# A nanobody against the strand and helix of a phage glutaredoxin

A phenylalanine stood at the heart of this site, on a strand whose backbone was open to hydrogen bonding, with a charged helix alongside. The target was a glutaredoxin from an unclassified Caudoviricetes virus, and the binder a nanobody. All structures and effects on binding described here came from computation, not from experiment.

Target: MIKTFYTVYTTSAFECPYCKIALDLLRVYGVDFIVKDINIDAGAREEFLAAGHTKVPQCYREDVLIGGSDKLKEHLRMTLVGAQNEAEIERKTKF

Starting nanobody: QVQLQESGGGLVQPGGSLRLSCAASGTIIRYSSMGWYRQAPGKERELVASISNRGRTNYAESVEGRFTISRDNVKNTLYLQMNSLKPEDTAMYYCRDDYYNSWGQGTQVTVSS

Structure prediction before any mutation:
């Protein structure tokens, strides 16, 4: 079994609809994720800026950049279509 | 609405231990990424520990090996066990539900000889 985790850089400094979409996707697909809020976590902000990012959300699978919410949606659909997404993990998508 | 209530802070001598609790309502924390943050006077709030929706933990380098984040999904409560406390750990500690972007009001931890 491959253990894959996701990290999402978000902000609480303003309403961020695409951040919410990214979080909803991660929650619905039931993947392992953490959230790093660049407004309230100085370490997360330093990471975000050092990576050259200027917009939220920025989504990662482990240490590999996926991109924003649209890229995350495509990534999750393409990655979790198989048996993990259909038969055994239907519980993960019903939330 | 989501409500988070921290407790368990206090005054402790260096080397001591405290366990913080964060009771949650209006959210089911097992489906969220949760975290403990702290803010010392004159400093920015910083992440101390996080726990993913599946229980994967992550710690700030300054607390790794000394602090342990956990949760009790039956009680819907997040914990932070703090051991080997140092004066530099003195701060207001906050619980956060990352999915709802919700915060508790904080609990003060003071480590002083």
């Amino acid at each position: 079994m491959i253990k894959t985790f996701y990290t999402v850089y978000t902000t609480s400094a303003f309403e961020c609809p695409y951040c919410k979409i990214a979080l909803d996707l991660l929650r619905v697909y039931g993947v392992d994720f953490i959230v790093k809020d660049i407004n309230i976590d100085a370490g997360a902000r330093e990471e975000f800026l050092a990576a050259g990012h200027t917009k939220v959300p920025q989504c990662y699978r482990e240490d590999v950049l996926i991109g924003g919410s649209d890229k995350l949606k495509e990534h999750l659909r393409m990655t979790l279509v198989g048996a993990q997404n259909e038969a055994e993990i239907e519980r993960k998508t019903k939330f | 609405q989501v409500q988070l209530q921290e407790s368990g802070g206090g005054l402790v001598q260096p080397g001591g231990s405290l366990r913080l609790s964060c009771a949650a309502s209006g959210t089911i924390i097992r489906y969220s990424s949760m975290g403990w943050y702290r803010q010392a006077p004159g400093k920015e709030r910083e992440l101390v520990a996080s726990i993913s929706n599946r229980g994967r933990t992550n710690y700030a380098e300054s607390v790794e090996g000394r602090f342990t984040i956990s949760r009790d999904n039956v009680k819907n409560t997040l914990y932070l066990q703090m051991n080997s406390l140092k004066p530099e750990d003195t701060a207001m500690y906050y619980c956060r539900d990352d999915y709802y972007n919700s915060w508790g009001q904080g609990t003060q931890v003071t480590v002083s000889s």

Numbering runs sequentially along each chain rather than following an antibody scheme. Each mutant was built from the reference, the best design up to that point, and compared with it.

## Contacts around the strand and helix

The first swap was Y31W, in CDR1, where the tyrosine grazed the target's R27 and F33. It was predicted to be deleterious. The mutant could not be placed on the target with confidence, perhaps because the larger indole ring did not fit beside the helix.

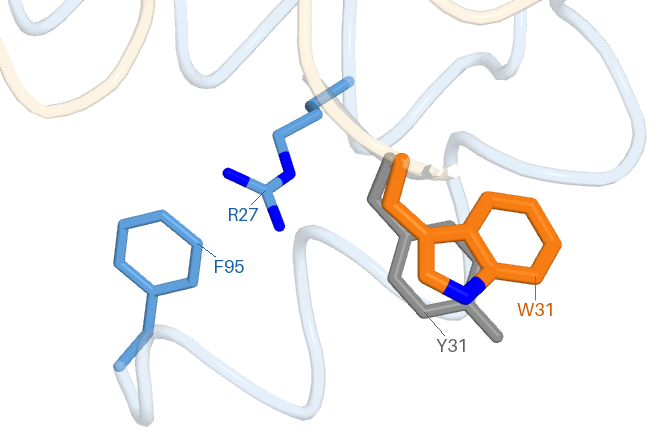
Y31W near the target's R27 and F95, with the old side chain gray, the new one orange and target residues blue. Here and below, any dashes link polar atoms that lie close in one sampled model; some don't hold up in repeat predictions, and the text doesn't count them.

R56S+D98N altered two loops. In CDR2, R56 lay against the target's F5 and formed a salt bridge with its D32, while D98 in CDR3 touched the target's V35. A weaker binder was expected, and no reliable pose emerged. Serine could supply neither arginine's reach nor its charge, though either swap may have been responsible.

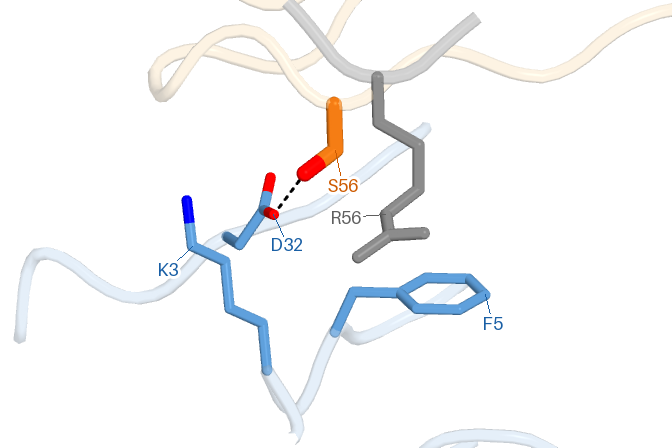
R56S with the target's K3, F5 and D32.

Next came S33M+Y99D. S33, in CDR1, touched the target's I34 and hydrogen-bonded to the backbone of its V35. Y99, in CDR3, covered the target's K20, L23, D24 and R27, with a hydrogen bond to D24. The pair was predicted to be deleterious and left the pose uncertain. Methionine lacks serine's hydroxyl, and aspartate could have repelled the target's D24.

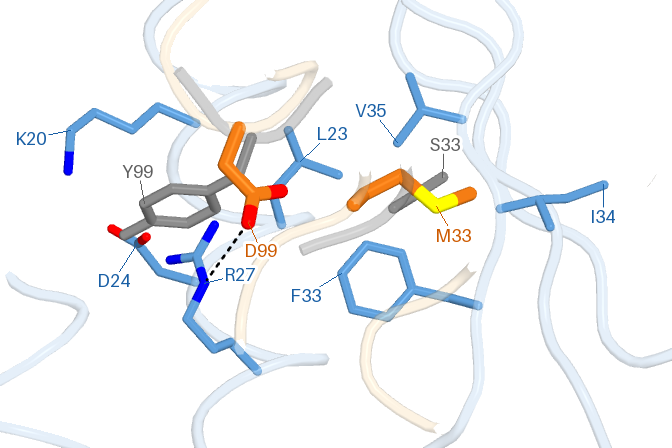
S33M+Y99D with the target's K20, L23, D24, R27 and F33 to V35.

R56K+Y100H replaced the arginine spanning the target's F5 and D32, plus a CDR3 tyrosine that brushed its R27. This mutant was expected to bind more weakly, and its placement was unresolved. Lysine keeps the charge but lacks the flat guanidinium group, which may have mattered, as may the shorter reach of histidine.

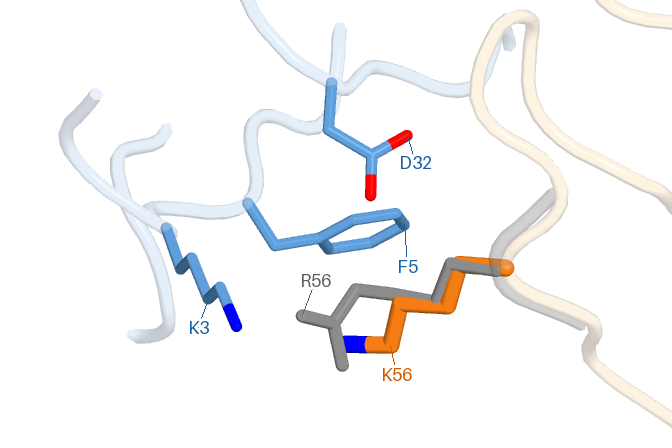
R56K beside the target's K3, F5 and D32.

In S52K+Y99Q, the binder gave up a CDR2 serine hydrogen-bonded to the target's D32 and the tyrosine lying across the helix. The predicted effect was deleterious, with no dependable model of the complex. Lysine may have been too long for its spot, or glutamine too polar for the target's L23.

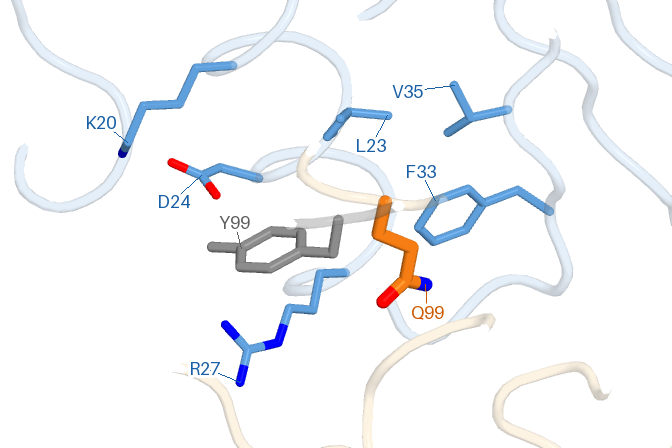
Y99Q among the target's K20, L23, D24, R27, F33 and V35.

S32N+D98E enlarged a CDR1 serine that only skimmed the target's R27 and the aspartate resting on its V35. Binding was expected to weaken. No trustworthy pose was found, and the old contacts did not reveal which swap was at fault.

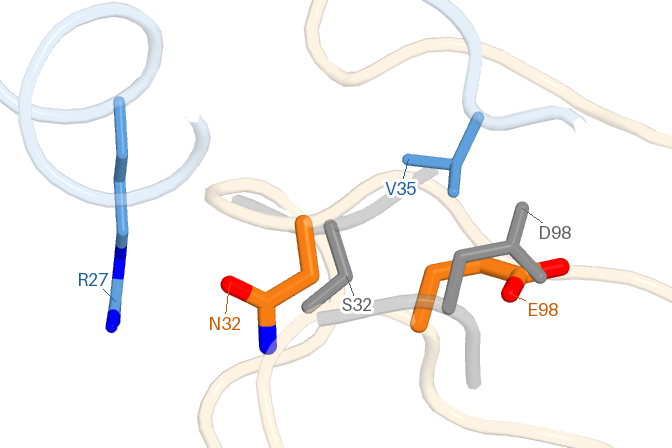
S32N+D98E near the target's R27 and V35.

## CDR2 and the start of the strand

R54G removed a CDR2 side chain that leaned on the target's D32 and hydrogen-bonded to the backbone of its G30. The swap was predicted to be beneficial, and the mutant became the reference. G54 reached the target's D32 through a backbone hydrogen bond, although the binder's R56 lost its salt bridge and Y99 left the target's K20. Glycine tolerates backbone angles that other residues resist, so it may have let the loop settle more comfortably.

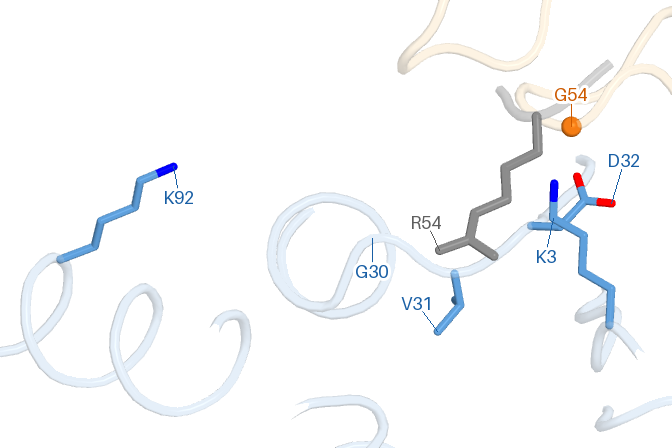
R54G with the target's K3, G30, V31, D32 and K92.

S50T+S52G changed two CDR2 serines. Both now touched the target's I34, and S52 also met its F5 and hydrogen-bonded to its D32. The result was expected to be a stronger binder and was carried forward. T50 kept the contact with I34, whereas G52 only grazed the target's F33 and I34. The binder's S32 and G54 lost hydrogen bonds, and its R96 left the target's I40. The contacts therefore did not explain the gain, though a closer fit of the loop was possible.

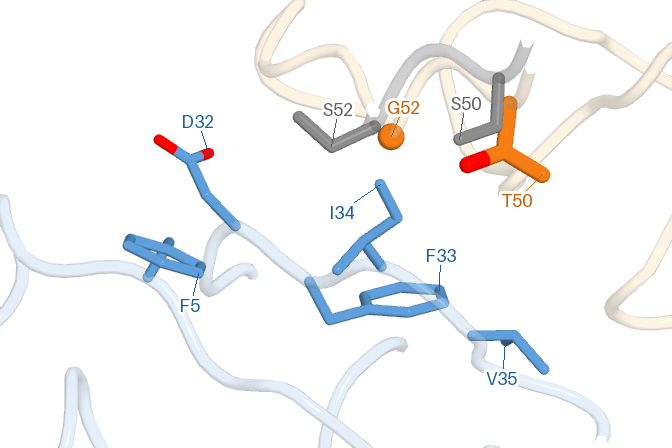
S50T+S52G along the target's F5 and D32 to V35.

G52Y+Y99R replaced that lightly touching glycine and the tyrosine that met the target's L23, R27 and D24. Together they were predicted to be strongly deleterious, and no convincing pose remained. A ring at position 52 could have crowded the strand, while arginine at 99 could have repelled the target's R27.

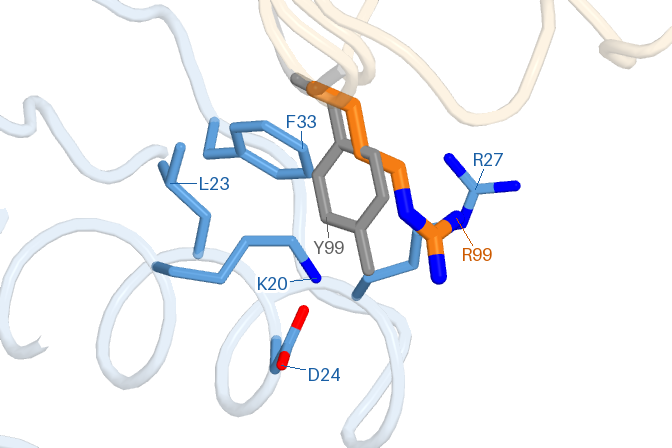
Y99R, laid onto the earlier design's pose, with the target's K20, L23, D24, R27 and F33.

Y31F+N53R followed. Y31 by now rested against the target's R27. N53, in CDR2, touched the target's D32 and F33 and hydrogen-bonded to the backbone of its V31 and F33, including a main-chain pairing with F33. A much weaker binder was expected, with no settled placement. Arginine probably could not reproduce the short amide's grip on the backbone, but the loss of the tyrosine hydroxyl may also have counted.

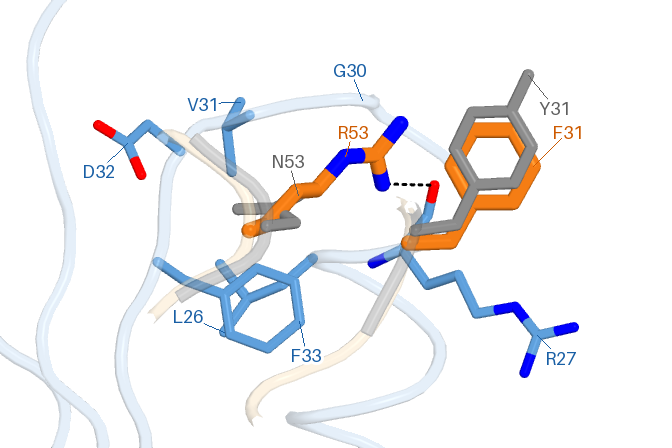
Y31F+N53R with the target's L26, R27 and G30 to F33.

## The helix face and its neighboring strand

S32L, on its own, replaced the CDR1 serine at the fringe of the target's R27. It was predicted to be deleterious. Leucine did make fuller contact with R27, so the contacts offered no clear explanation: touching more of the target did not guarantee a better design.

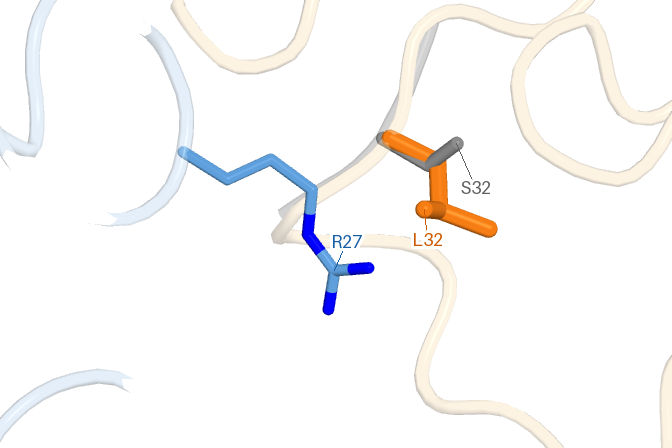
S32L next to the target's R27.

T50S+Y99V restored serine where threonine touched the target's I34 and replaced the tyrosine on its L23, R27 and D24. This pair was predicted to be beneficial and became the new reference. S50 made only light contact with the target's I34 and V35, while V99 gave up the hydrogen bond to D24 and met the target's F33. A compact hydrocarbon plausibly suited this nonpolar patch better than the polar or charged replacements had, although valine was not tested alone.

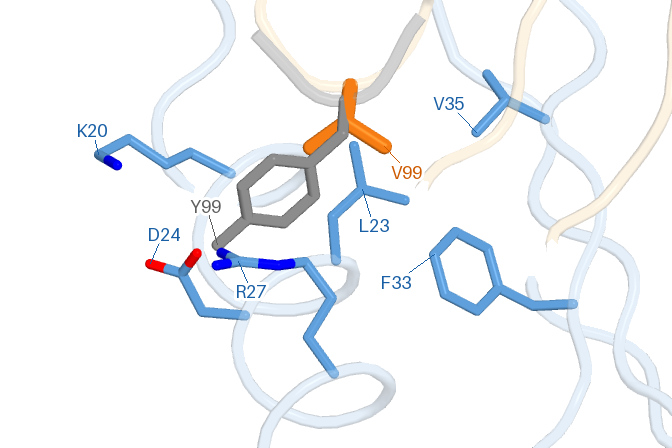
Y99V with the target's K20, L23, D24, R27, F33 and V35.

## CDR1 and the loops along the strand

I29W+G52S combined a CDR1 position lacking steady target contact with the glycine skimming the target's F33 and I34. The predicted effect was neutral, so the reference stayed. W29 made no lasting contact either. S52 touched F33 and I34, both S52 and G54 hydrogen-bonded to the target's D32, and R56 gained a salt bridge with its E62. However, N53 lost its contact with the target's D32 and its main-chain pairing with F33, so gains and losses may have cancelled.

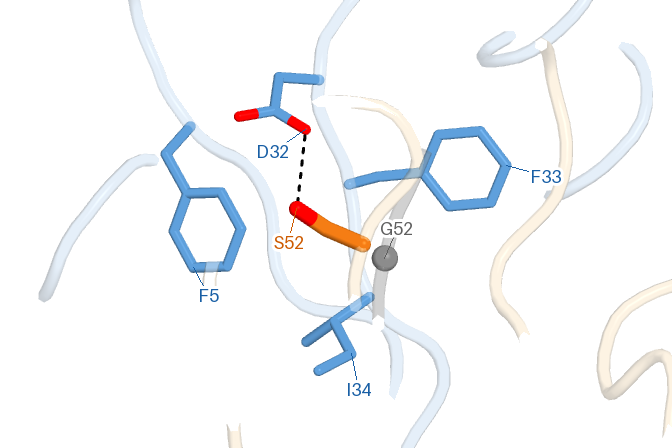
G52S beside the target's F5, D32, F33 and I34.

I29W+S32L changed two CDR1 residues, neither of which steadily touched the target in this reference. The mutant was expected to be a stronger binder, and both swaps were kept. The new side chains also stayed clear of the target, but the binder's Y31 regained contact with the target's R27, suggesting an indirect effect on loop shape. Since S32L had been unfavorable earlier, its effect may have depended on W29 or on the intervening swaps.

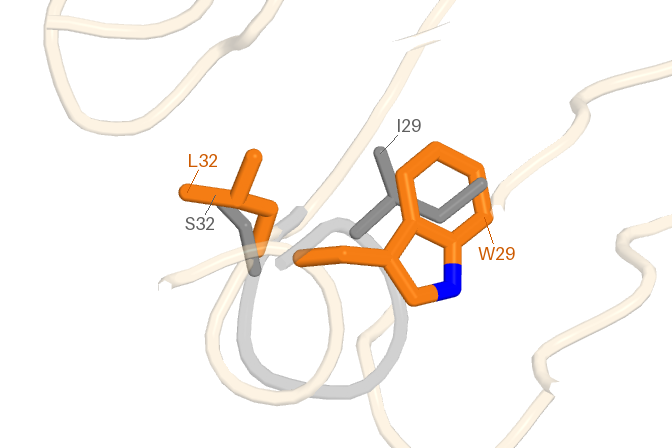
I29W+S32L, with no target residue close enough to be drawn.

R56F+Y100A replaced the arginine lying on the target's F5 and the tyrosine now hydrogen-bonded to its R27. The prediction was strongly deleterious. F56 touched the target's F5 and I34, and binder residues 54 to 56 formed backbone hydrogen bonds to its D32. Yet A100 made no steady contact, and the binder's N58 shifted from the target's K36 to I34. Main-chain pairings also vanished between the binder's N53 and the target's F33, and between framework L47 and the target's I40. These losses probably outweighed the added contacts.

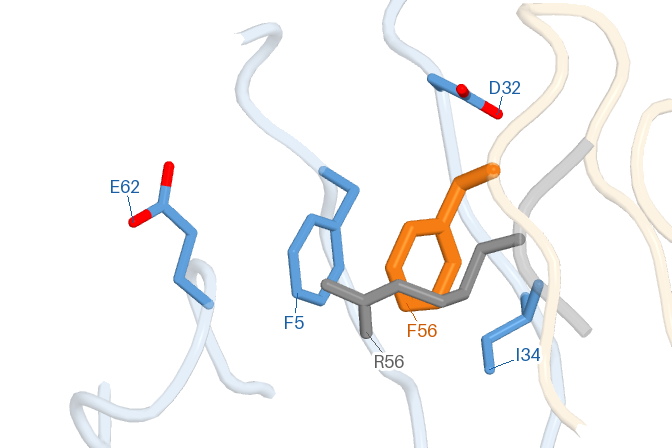
R56F with the target's F5, D32, I34 and E62.

S33M, this time alone, replaced the serine that touched the target's I34 and V35 and hydrogen-bonded to the V35 backbone. It was expected to make a far weaker binder, and the complex could not be modelled reliably. As with the earlier mutant containing it, methionine probably forfeited the hydrogen bond and crowded the strand.

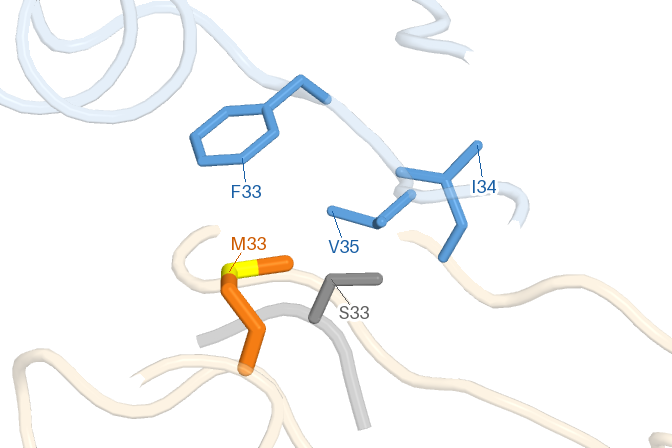
S33M against the target's F33, I34 and V35.

## The interface as a whole

The best design carried I29W+S32L+S52G+R54G+Y99V. It was expected to be a far stronger binder than the starting nanobody, and its interface was modelled with confidence.

Final nanobody: QVQLQESGGGLVQPGGSLRLSCAASGTIWRYLSMGWYRQAPGKERELVASIGNGGRTNYAESVEGRFTISRDNVKNTLYLQMNSLKPEDTAMYYCRDDVYNSWGQGTQVTVSS

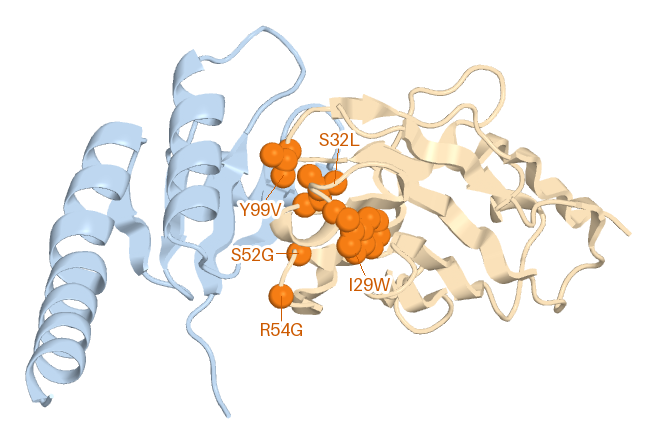
The final complex, with the target pale blue, the binder pale orange and side chains that differ from the start as orange spheres.

The predictions favored short polar side chains that hydrogen-bonded to the target's backbone: the binder's S33 at V35, and N53 at V31 and F33. They also favored glycine at binder position 54, glycine or serine at 52, and a compact hydrophobe at 99 against the target's L23 and F33. Tyrosines 31 and 100 held the target's R27, R56 lay on its F5, and D98 touched its V35. In CDR1, W29 and L32 appeared to help together without direct contact.

Further along, the binder's R96 formed a salt bridge with the target's D37, N58 met its K36 and D41, and framework Y37, L47 and W103 gathered around its I40. These positions were never varied.

The clearest swaps to avoid were methionine at binder position 33 and tryptophan at 31. Bulk at 52 or 53, polar or charged replacements at 99, and changes at 56, 98 or 100 were also disfavored, though only in pairs. Overall, the predictions favored a close fit to the strand's backbone over simply adding contacts.